The target is a bacterial glycerate kinase, or possibly one domain of it. Its binding site combines surface loops, stretches of helix and a little strand.

Target sequence: MKIVLAPDSYKNSLTAKQVAQSMKKGFAKVYPDAEFVNVPMADGGEGTVQSLVDARNGQMVTETVVNPLGNKTQAQYGLIDDGQVAVIEMAQASGIQFINQFTQNPYVTTTFGTGELIKSAIQKGAKTIIIGIGGSATNDGGAGMAQALGAHLLDDKGEELQYGGAMLKKLDHIDISEMLPELKDVKVVIASDVTNPLTGENGASHVFGPQKGANPEMVDFLDEALSHYADVLKRDLGKDLEQTPGAGAAGGLGAGLLAFTNSQMRSGVDIVVDYTGLKDIVQDADVVITGEGQIDFQTKFGKTPIGVAKATKAVNPNATVIAIAGSVGEKISELYPLGIDAIFTCVPGVEDLSKAIADTDKNLQQVSENIARLIKNTK

Starting minibinder, 68 residues: PVHLTAADIAILNPMMQAVAAGDDDFDEDDVDKFFEGDDSDEEDKERRKKLMKELMRDFQDEVRRRRR

The two are predicted to dock like this:
């Protein structure tokens, strides 16, 4: 009997690796001689670096980079597959956690530190960079990131723009001749499920600018600045990105990555399925157990349990796919046709959130043992 | 290129809010006064001061443009 344990993390509680270990401990009480394979998963958001590093026996790299406000900070990213693949979260360098109600200002916040992480990965020999772009503090179109990689964003006097989204209004021309030469041979995979265009009513500034500190006048200014930036990207680089789906992700970092790197956007969970090798692992599995802290009808939109179920059923339709959650929301019956055969909660009753978080290891062991007992008694 | 500090931004934000609310026109003397107490390198200080004034002028012009 082969059992694959492919969960996401339980936010604020256990990493995906720890969740898999807890599930295994419970299931192994009934099937001690089964083959267990732990495959820590994620969906391209929080925990993706850690899950891929754990699943691929990679290593963490720590770098000193510039945060969105220009201060130095320590940021981490992962290297997997003998350093051939880097896994970066932009929020490690340029995330919303670096600002507060007094210092938030998307006119001036920069993605420069995100560029420094990309540069570090390239210098360490990565040929593929997976970059998650959730949780940004910035609205600079990735200009800071490009500047850190050696792009020259110049005003009409031939001088470098100052950092921040407001400066894009003054952009006259772009010179990429001094960008890192290795970028031509590096593939960038953007983990994003955001489809917003760069500008307009549904663009970066209007939709996401207010939560980063933009008042209405700033929103309009930044939207016009990004529109001008898009015009210059089209003129000087041949990249027509203003209305491209996802270009508005992370304050326009989506556009910056598409313009200045050899990149494409992919669903976060599809990236994780590919780079863990999940499809090969589940080909001969009898049972696949997945999960996350909460499962509801939103889970069908690219969350880990659906990604694991679809990947499993694509290569092994006979495998039983089970999801375990800390809480189960509404309309979960919509998930069964998508390849999740059964859904369980690990929380034994009504209790407060802090107790449920503290008891996650114990609760996962208990529910996993009971699932295994059910399987055994029906065979 | 130069970074504004967290202290710079903490002064910039209330000035932008006041301009947006229509309470005051931007006064460059307020920026000069703030930087009088700044002991940092003179070249860096002058660049940050110049940038703050530029941002405020551009923002004030945007607010005026929106008001007709």
């Amino acid at each position: 009997m082969k059992i694959v344990l492919a969960p996401d993390s339980y936010k604020n509680s256990l990493t995906a690796k720890q969740v898999a270990q807890s599930m295994k401990k419970g299931f192994a009480k009934v099937y001690p001689d089964a083959e267990f394979v732990n495959v820590p998963m994620a969906d391209g958001g929080e925990g993706t670096v850690q899950s891929l590093v754990d699943a691929r026996n990679g290593q963490m790299v720590t770098e000193t980079v510039v945060n969105p406000l220009g201060n130095k900070t320590q940021a981490q990213y992962g290297l997997i597959d003998d350093g051939q693949v880097a896994v970066i979260e932009m929020a490690q360098a340029s995330g919303i956690q670096f600002i507060n109600q007094f210092t938030q200002n998307p006119y001036v916040t920069t993605t420069f530190g995100t560029g420094e992480l990309i540069k570090s990965a390239i210098q360490k020999g990565a040929k593929t960079i997976i970059i998650g772009i959730g949780g940004s503090a910035t609205n600079d179109g990735g200009a800071g990131m490009a500047q850190a990689l050696g792009a020259h964003l110049l005003d009409d006097k031939g001088e470098e723009l100052q950092y921040g989204g407001a400066m894009l209004k003054k952009l006259d021309h772009i010179d990429i001749s001094e960008m890192l030469p290795e970028l031509k041979d590096v593939k960038v995979v953007i983990a994003s499920d955001v489809t917003n265009p760069l500008t307009g009513e549904n663009g970066a500034s209007h939709v996401f600018g207010p939560q980063k500190g933009a008042n209405p006048e700033m929103v309009d200014f930044l939207d016009e600045a990004l529109s001008h930036y898009a015009d210059v990207l089209k003129r000087d680089l041949g990249k027509d990105l203003e209305q491209t789906p996802g270009a508005g992700a992370a304050g326009g970092l989506g556009a910056g990555l598409l313009a200045f790197t050899n990149s494409q956007m992919r669903s976060g969970v599809d990236i994780v399925v590919d780079y863990t090798g999940l499809k090969d692992i589940v080909q001969d599995a009898d049972v696949v157990i997945t999960g996350e802290g909460q499962i509801d009808f939103q889970t069908k939109f690219g969350k880990t349990p659906i990604g694991v179920a679809k990947a499993t059923k694509a290569v092994n339709p006979n495998a039983t796919v089970i999801a375990i959650a800390g809480s189960v929301g509404e309309k979960i019956s919509e998930l069964y046709p998508l390849g999740i055969d059964a859904i369980f909660t690990c929380v034994p009753g009504v209790e407060d959130l802090s107790k449920a978080i503290a008891d996650t290891d114990k609760n996962l062991q208990q529910v996993s043992e009971n699932i295994a007992r059910l399987i055994k008694n029906t065979k | 290129p130069v970074h504004l500090t967290a202290a710079d931004i903490a002064i910039l934000n209330p000035m932008m809010q006041a301009v947006a609310a229509g309470d005051d026109d931007f006064d460059e003397d307020d920026v000069d006064k703030f930087f009088e107490g700044d002991d940092s390198d003179e070249e860096d200080k002058e660049r940050r001061k110049k940038l703050m004034k530029e941002l405020m002028r551009d923002f004030q012009d945007e607010v005026r443009r929106r008001r007709r």

The site offers aromatic and nonpolar side chains, including Tyr107, Tyr163, Met218 and Phe221, alongside charged Lys170, Asp220 and Glu224. All structures and binding effects described here are model predictions, not experimental findings. Each round is compared with the reference, the best design so far.

## Round 1: H3F+I9V

Problem: Binder His3, in the opening loop, touches target Gly70 and Tyr163; Ile9, in helix 1, touches Thr103 and Val108. Does H3F+I9V gain or lose predicted affinity?

Solution: It gains predicted affinity and becomes the reference. Phe3 adds target Val66 and Thr110, while Val9 gives up Val108. Phenylalanine may suit this partly nonpolar patch better, though this round cannot separate the replacements.

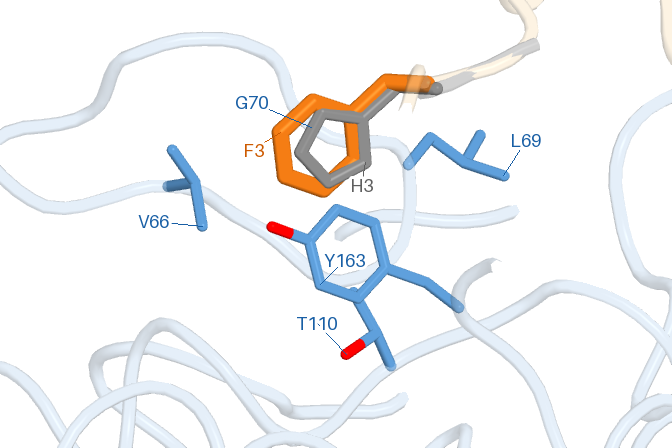
H3F near target Val66, Gly70, Thr110 and Tyr163, with the old side chain gray, the new orange and target residues blue. Dashes in these pictures mark polar contacts in a single prediction; only those that persist from model to model count as bonds in the text.

## Round 2: R65Y

Problem: Binder Arg65, in helix 3, forms a salt bridge with target Glu224 but lies near positive Lys169. Would R65Y be expected to bind less well than the reference?

Solution: No, comparable binding is predicted, and the reference stays. Tyr65 finds no lasting partner. Relief from repulsion may offset the lost bridge.

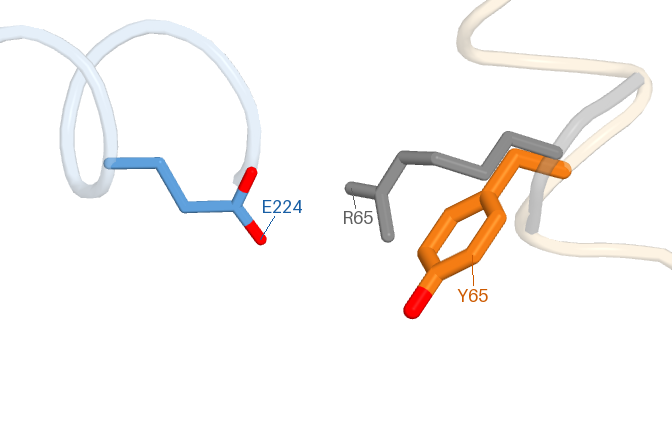
R65Y with target Glu224.

## Round 3: M16I+Q17D

Problem: In binder helix 1, Met16 rests against target Tyr107 and Met218, while Gln17 has no stable contact. Would M16I+Q17D be expected to raise or lower binding?

Solution: Neither; predicted binding is unchanged, as is the reference. Ile16 loses Tyr107, and Asp17 hydrogen-bonds to target Asn215. These effects may cancel, or both may be small.

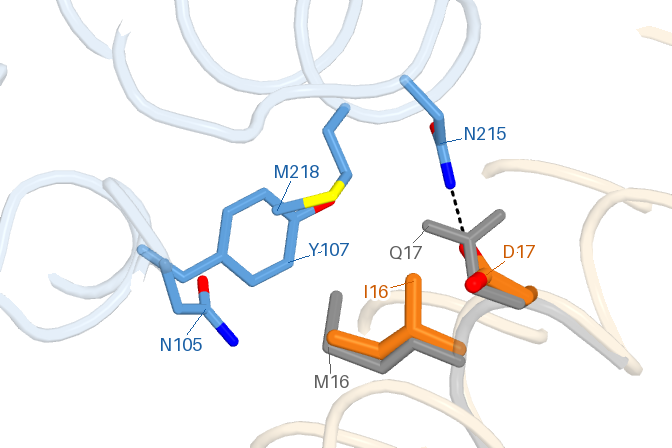
M16I+Q17D with target Tyr107, Asn215 and Met218.

## Round 4: Q17R

Problem: Binder Gln17 holds on to nothing in the target. Is Q17R predicted to make a stronger or weaker candidate?

Solution: Neither; it is modelled as equivalent and is set aside. Arg17 also finds no steady partner, which probably explains why the added charge matters little.

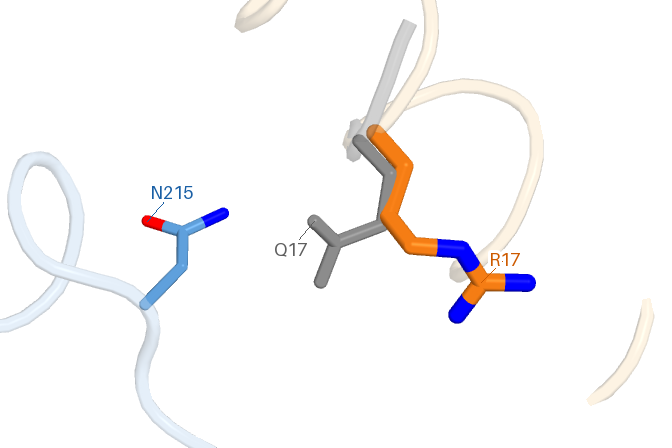
Q17R with target Asn215.

## Round 5: E54D+R66K

Problem: In binder helix 3, Glu54 and Arg66 form salt bridges with target Lys170 and Asp220, respectively. Is predicted binding lower or higher after E54D+R66K?

Solution: Essentially the same, so the reference stands. The shorter Asp54 loses its bridge, and Lys66 switches to target Glu224. Neither original pairing appears essential, perhaps because water competes for surface charges.

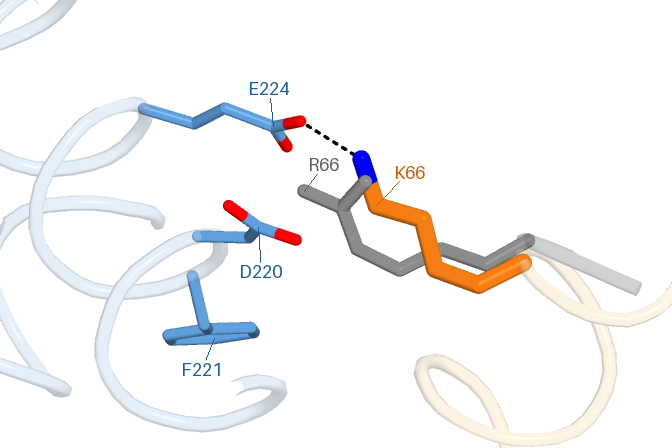
R66K with target Asp220, Phe221 and Glu224.

## Round 6: E54K+L55F

Problem: Binder Glu54 pairs with target Lys170, and its neighbor Leu55 touches target Met167. Does E54K+L55F gain or lose modelled affinity?

Solution: Neither, and the pair is not kept. Both new side chains touch target Gln162, and Phe55 also meets Val108 and Met167. Binder helix 1 gains contact with target Leu69 and Asn71, but the opening loop releases Glu160 and Gln162. The binder seems to trade one hold for another.

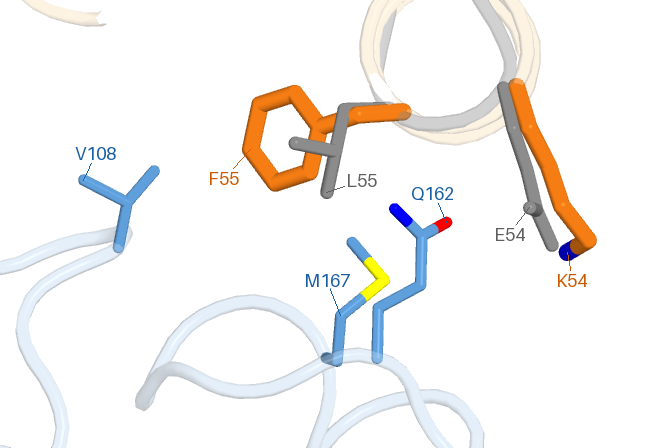
E54K+L55F with target Val108, Gln162 and Met167, the old binder overlaid on the new pose.

## Round 7: A6L+M16V

Problem: In binder helix 1, Ala6 grazes target Leu69 and Thr103, while Met16 meets Tyr107 and Met218. Would A6L+M16V be expected to bind less well than the reference?

Solution: Yes, predicted binding is far weaker, so the reference stays. Leu6 presses against Leu69 and Thr103, Val16 loses Tyr107, and binder Phe3 loses target Thr110. Ile16 also lost Tyr107 in round 3 without a net penalty, so that loss alone is an incomplete explanation. Bulkier Leu6 may displace the opening loop, or valine may be too small at 16.

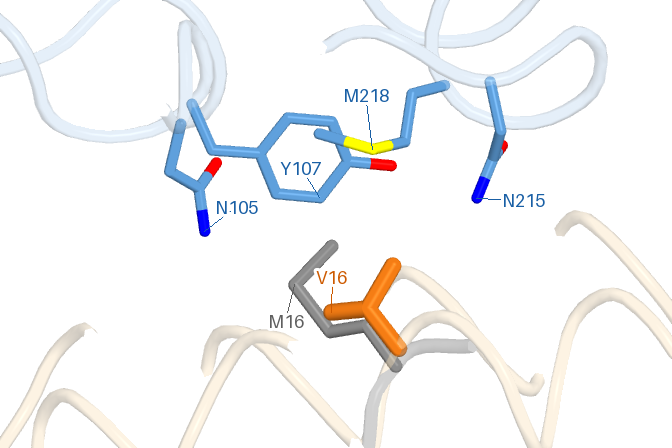
M16V with target Asn105, Tyr107, Asn215 and Met218.

## Round 8: E62F

Problem: Binder Glu62, in helix 3, lies against target Phe221 and near negative Glu224. Would E62F be expected to raise or lower binding?

Solution: It is expected to raise binding, and E62F joins the reference. Phe62 contacts target Asp220, Phe221 and Glu224, although binder Arg65 loses its salt bridge. The ring plausibly helps by covering more of the target helix while removing a repulsive charge.

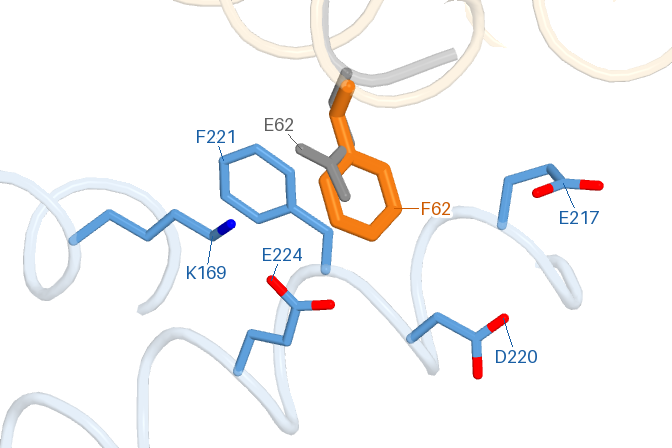
E62F with target Asp220, Phe221 and Glu224.

## Round 9: Q17S+F62I

Problem: Binder Gln17 now brushes target Asn215, and Phe62 spans Asp220, Phe221 and Glu224. Is Q17S+F62I predicted to make a stronger or weaker candidate?

Solution: Weaker, by prediction, and it is dropped. Ser17 makes no lasting contact, and Ile62 retains only Phe221. Reduced packing at 62 is the likelier cause, though serine's effect is not isolated.

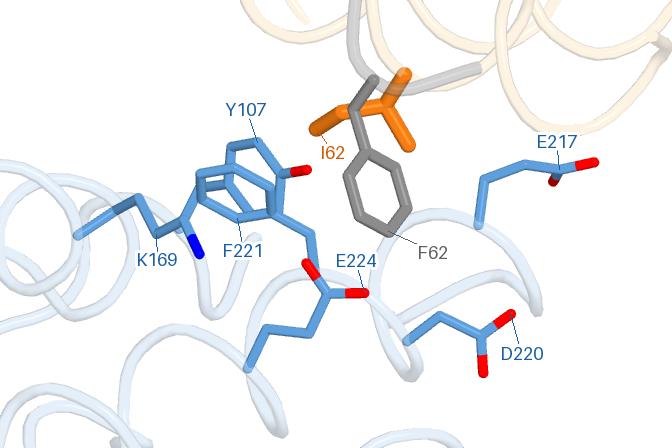
F62I with target Asp220, Phe221 and Glu224.

## Round 10: Q17D+F62V

Problem: Again binder Gln17 skims target Asn215, while Phe62 covers Phe221 and its acidic neighbors. Is computed binding lower or higher after Q17D+F62V?

Solution: Lower, so the reference holds. Asp17 only grazes Asn215, and Val62 reaches just Phe221. As with isoleucine, being uncharged and nonpolar seems insufficient at 62; a broad ring probably fits better.

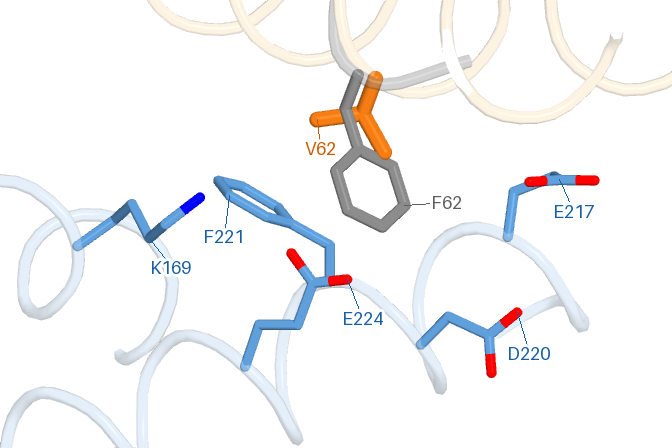
F62V with target Asp220, Phe221 and Glu224.

## Round 11: V9I+F59H

Problem: Binder Val9 touches target Thr103; Phe59, in helix 3, sits against Tyr107, Glu217 and Met218. Does V9I+F59H gain or lose predicted affinity?

Solution: Neither, and the reference is unchanged. Ile9 regains target Val108. His59 keeps only Tyr107 but adds a hydrogen bond to it, which may compensate for the lost packing.

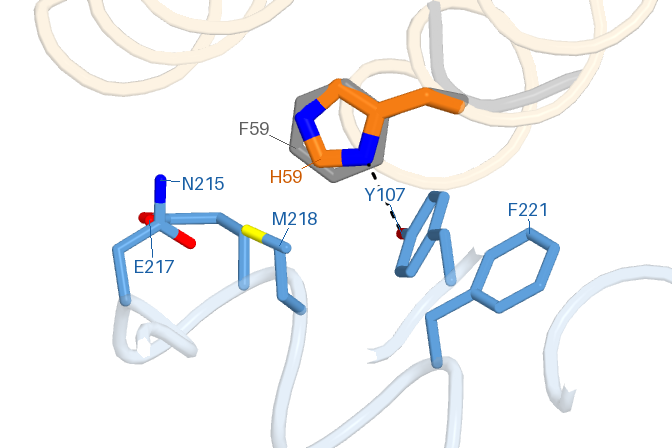
F59H with target Tyr107, Glu217 and Met218.

## Round 12: Q17D+A20S

Problem: In binder helix 1, Gln17 lightly touches target Asn215, and Ala20 rests on Glu217. Would Q17D+A20S be expected to bind less well than the reference?

Solution: No, comparable binding is predicted, and neither replacement is kept. Both new residues hydrogen-bond to Asn215, and Ser20 also bonds to Glu217. These bonds may merely replace ones made with water.

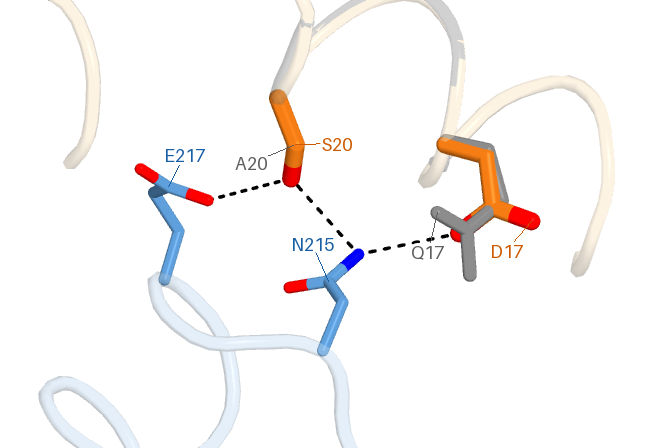
Q17D+A20S with target Asn215 and Glu217.

## Round 13: A20S

Problem: Binder Ala20 contacts target Glu217. Would A20S alone be expected to raise or lower binding?

Solution: Neither; it is expected to leave binding unchanged, so alanine stays. Ser20 again hydrogen-bonds to target Asn215 and Glu217. The matching outcome suggests that Asp17 masks no benefit from serine in round 12.

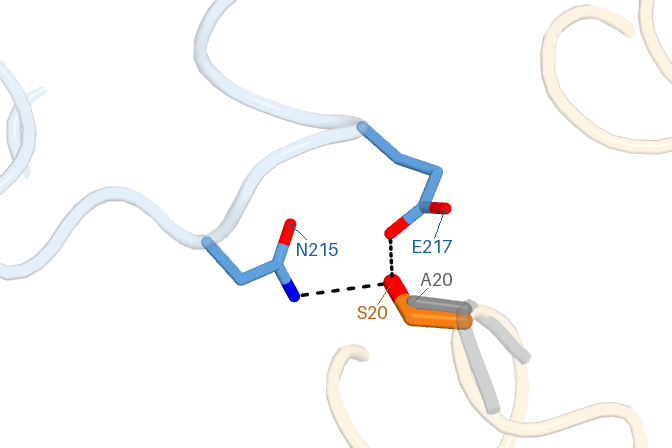
A20S with target Asn215 and Glu217.

## Round 14: F59H

Problem: Binder Phe59 lies against target Tyr107, Glu217 and Met218. Is F59H alone predicted to make a stronger or weaker candidate?

Solution: Neither; it is modelled as equivalent and is not adopted. His59 again exchanges wider packing for a hydrogen bond to Tyr107. Comparison with round 11 suggests that valine and isoleucine are interchangeable at 9, pointing to H3F as the likely source of the gain in round 1.

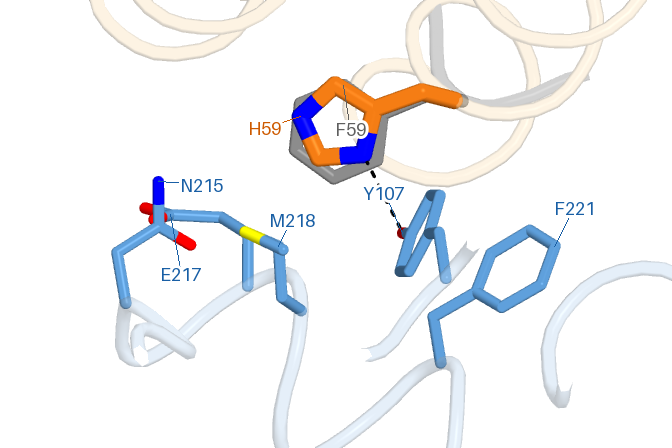
F59H alone with target Tyr107, Glu217 and Met218.

## What the target favors

The best design carries H3F+I9V+E62F and is predicted to bind far better than the start, with a confidently modelled interface.

Final sequence: PVFLTAADVAILNPMMQAVAAGDDDFDEDDVDKFFEGDDSDEEDKERRKKLMKELMRDFQDFVRRRRR

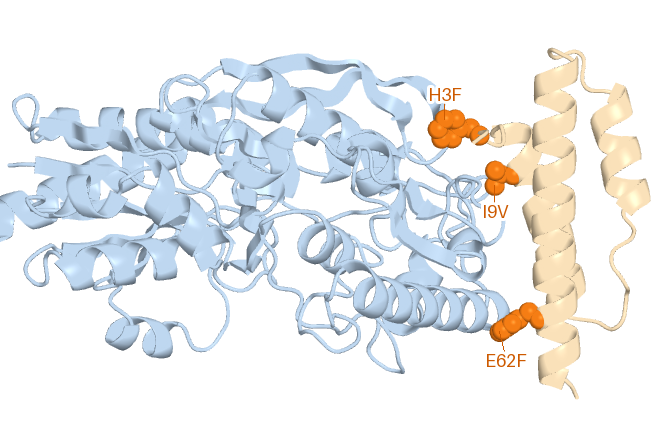
The final complex, target pale blue and binder pale orange, with the H3F+I9V+E62F side chains as orange spheres.

The predictions favor phenylalanine at binder position 62, against target Phe221, and probably at 3, against Val66 and Tyr163. Position 59 accepts phenylalanine or histidine beside target Tyr107, and position 9 accepts valine or isoleucine. Binder Met16 supplies further nonpolar packing. Binder Asn13 hydrogen-bonds to the target loop around Gln104, and Asp58 pairs with target Lys170, though neither is tested by replacement.

Extra hydrogen bonds from positions 17 and 20 bring no predicted gain, and the salt bridges from 54, 65 and 66 appear adjustable. The predictions argue against glutamate or smaller branched side chains at 62, and strongly against combining leucine at 6 with valine at 16.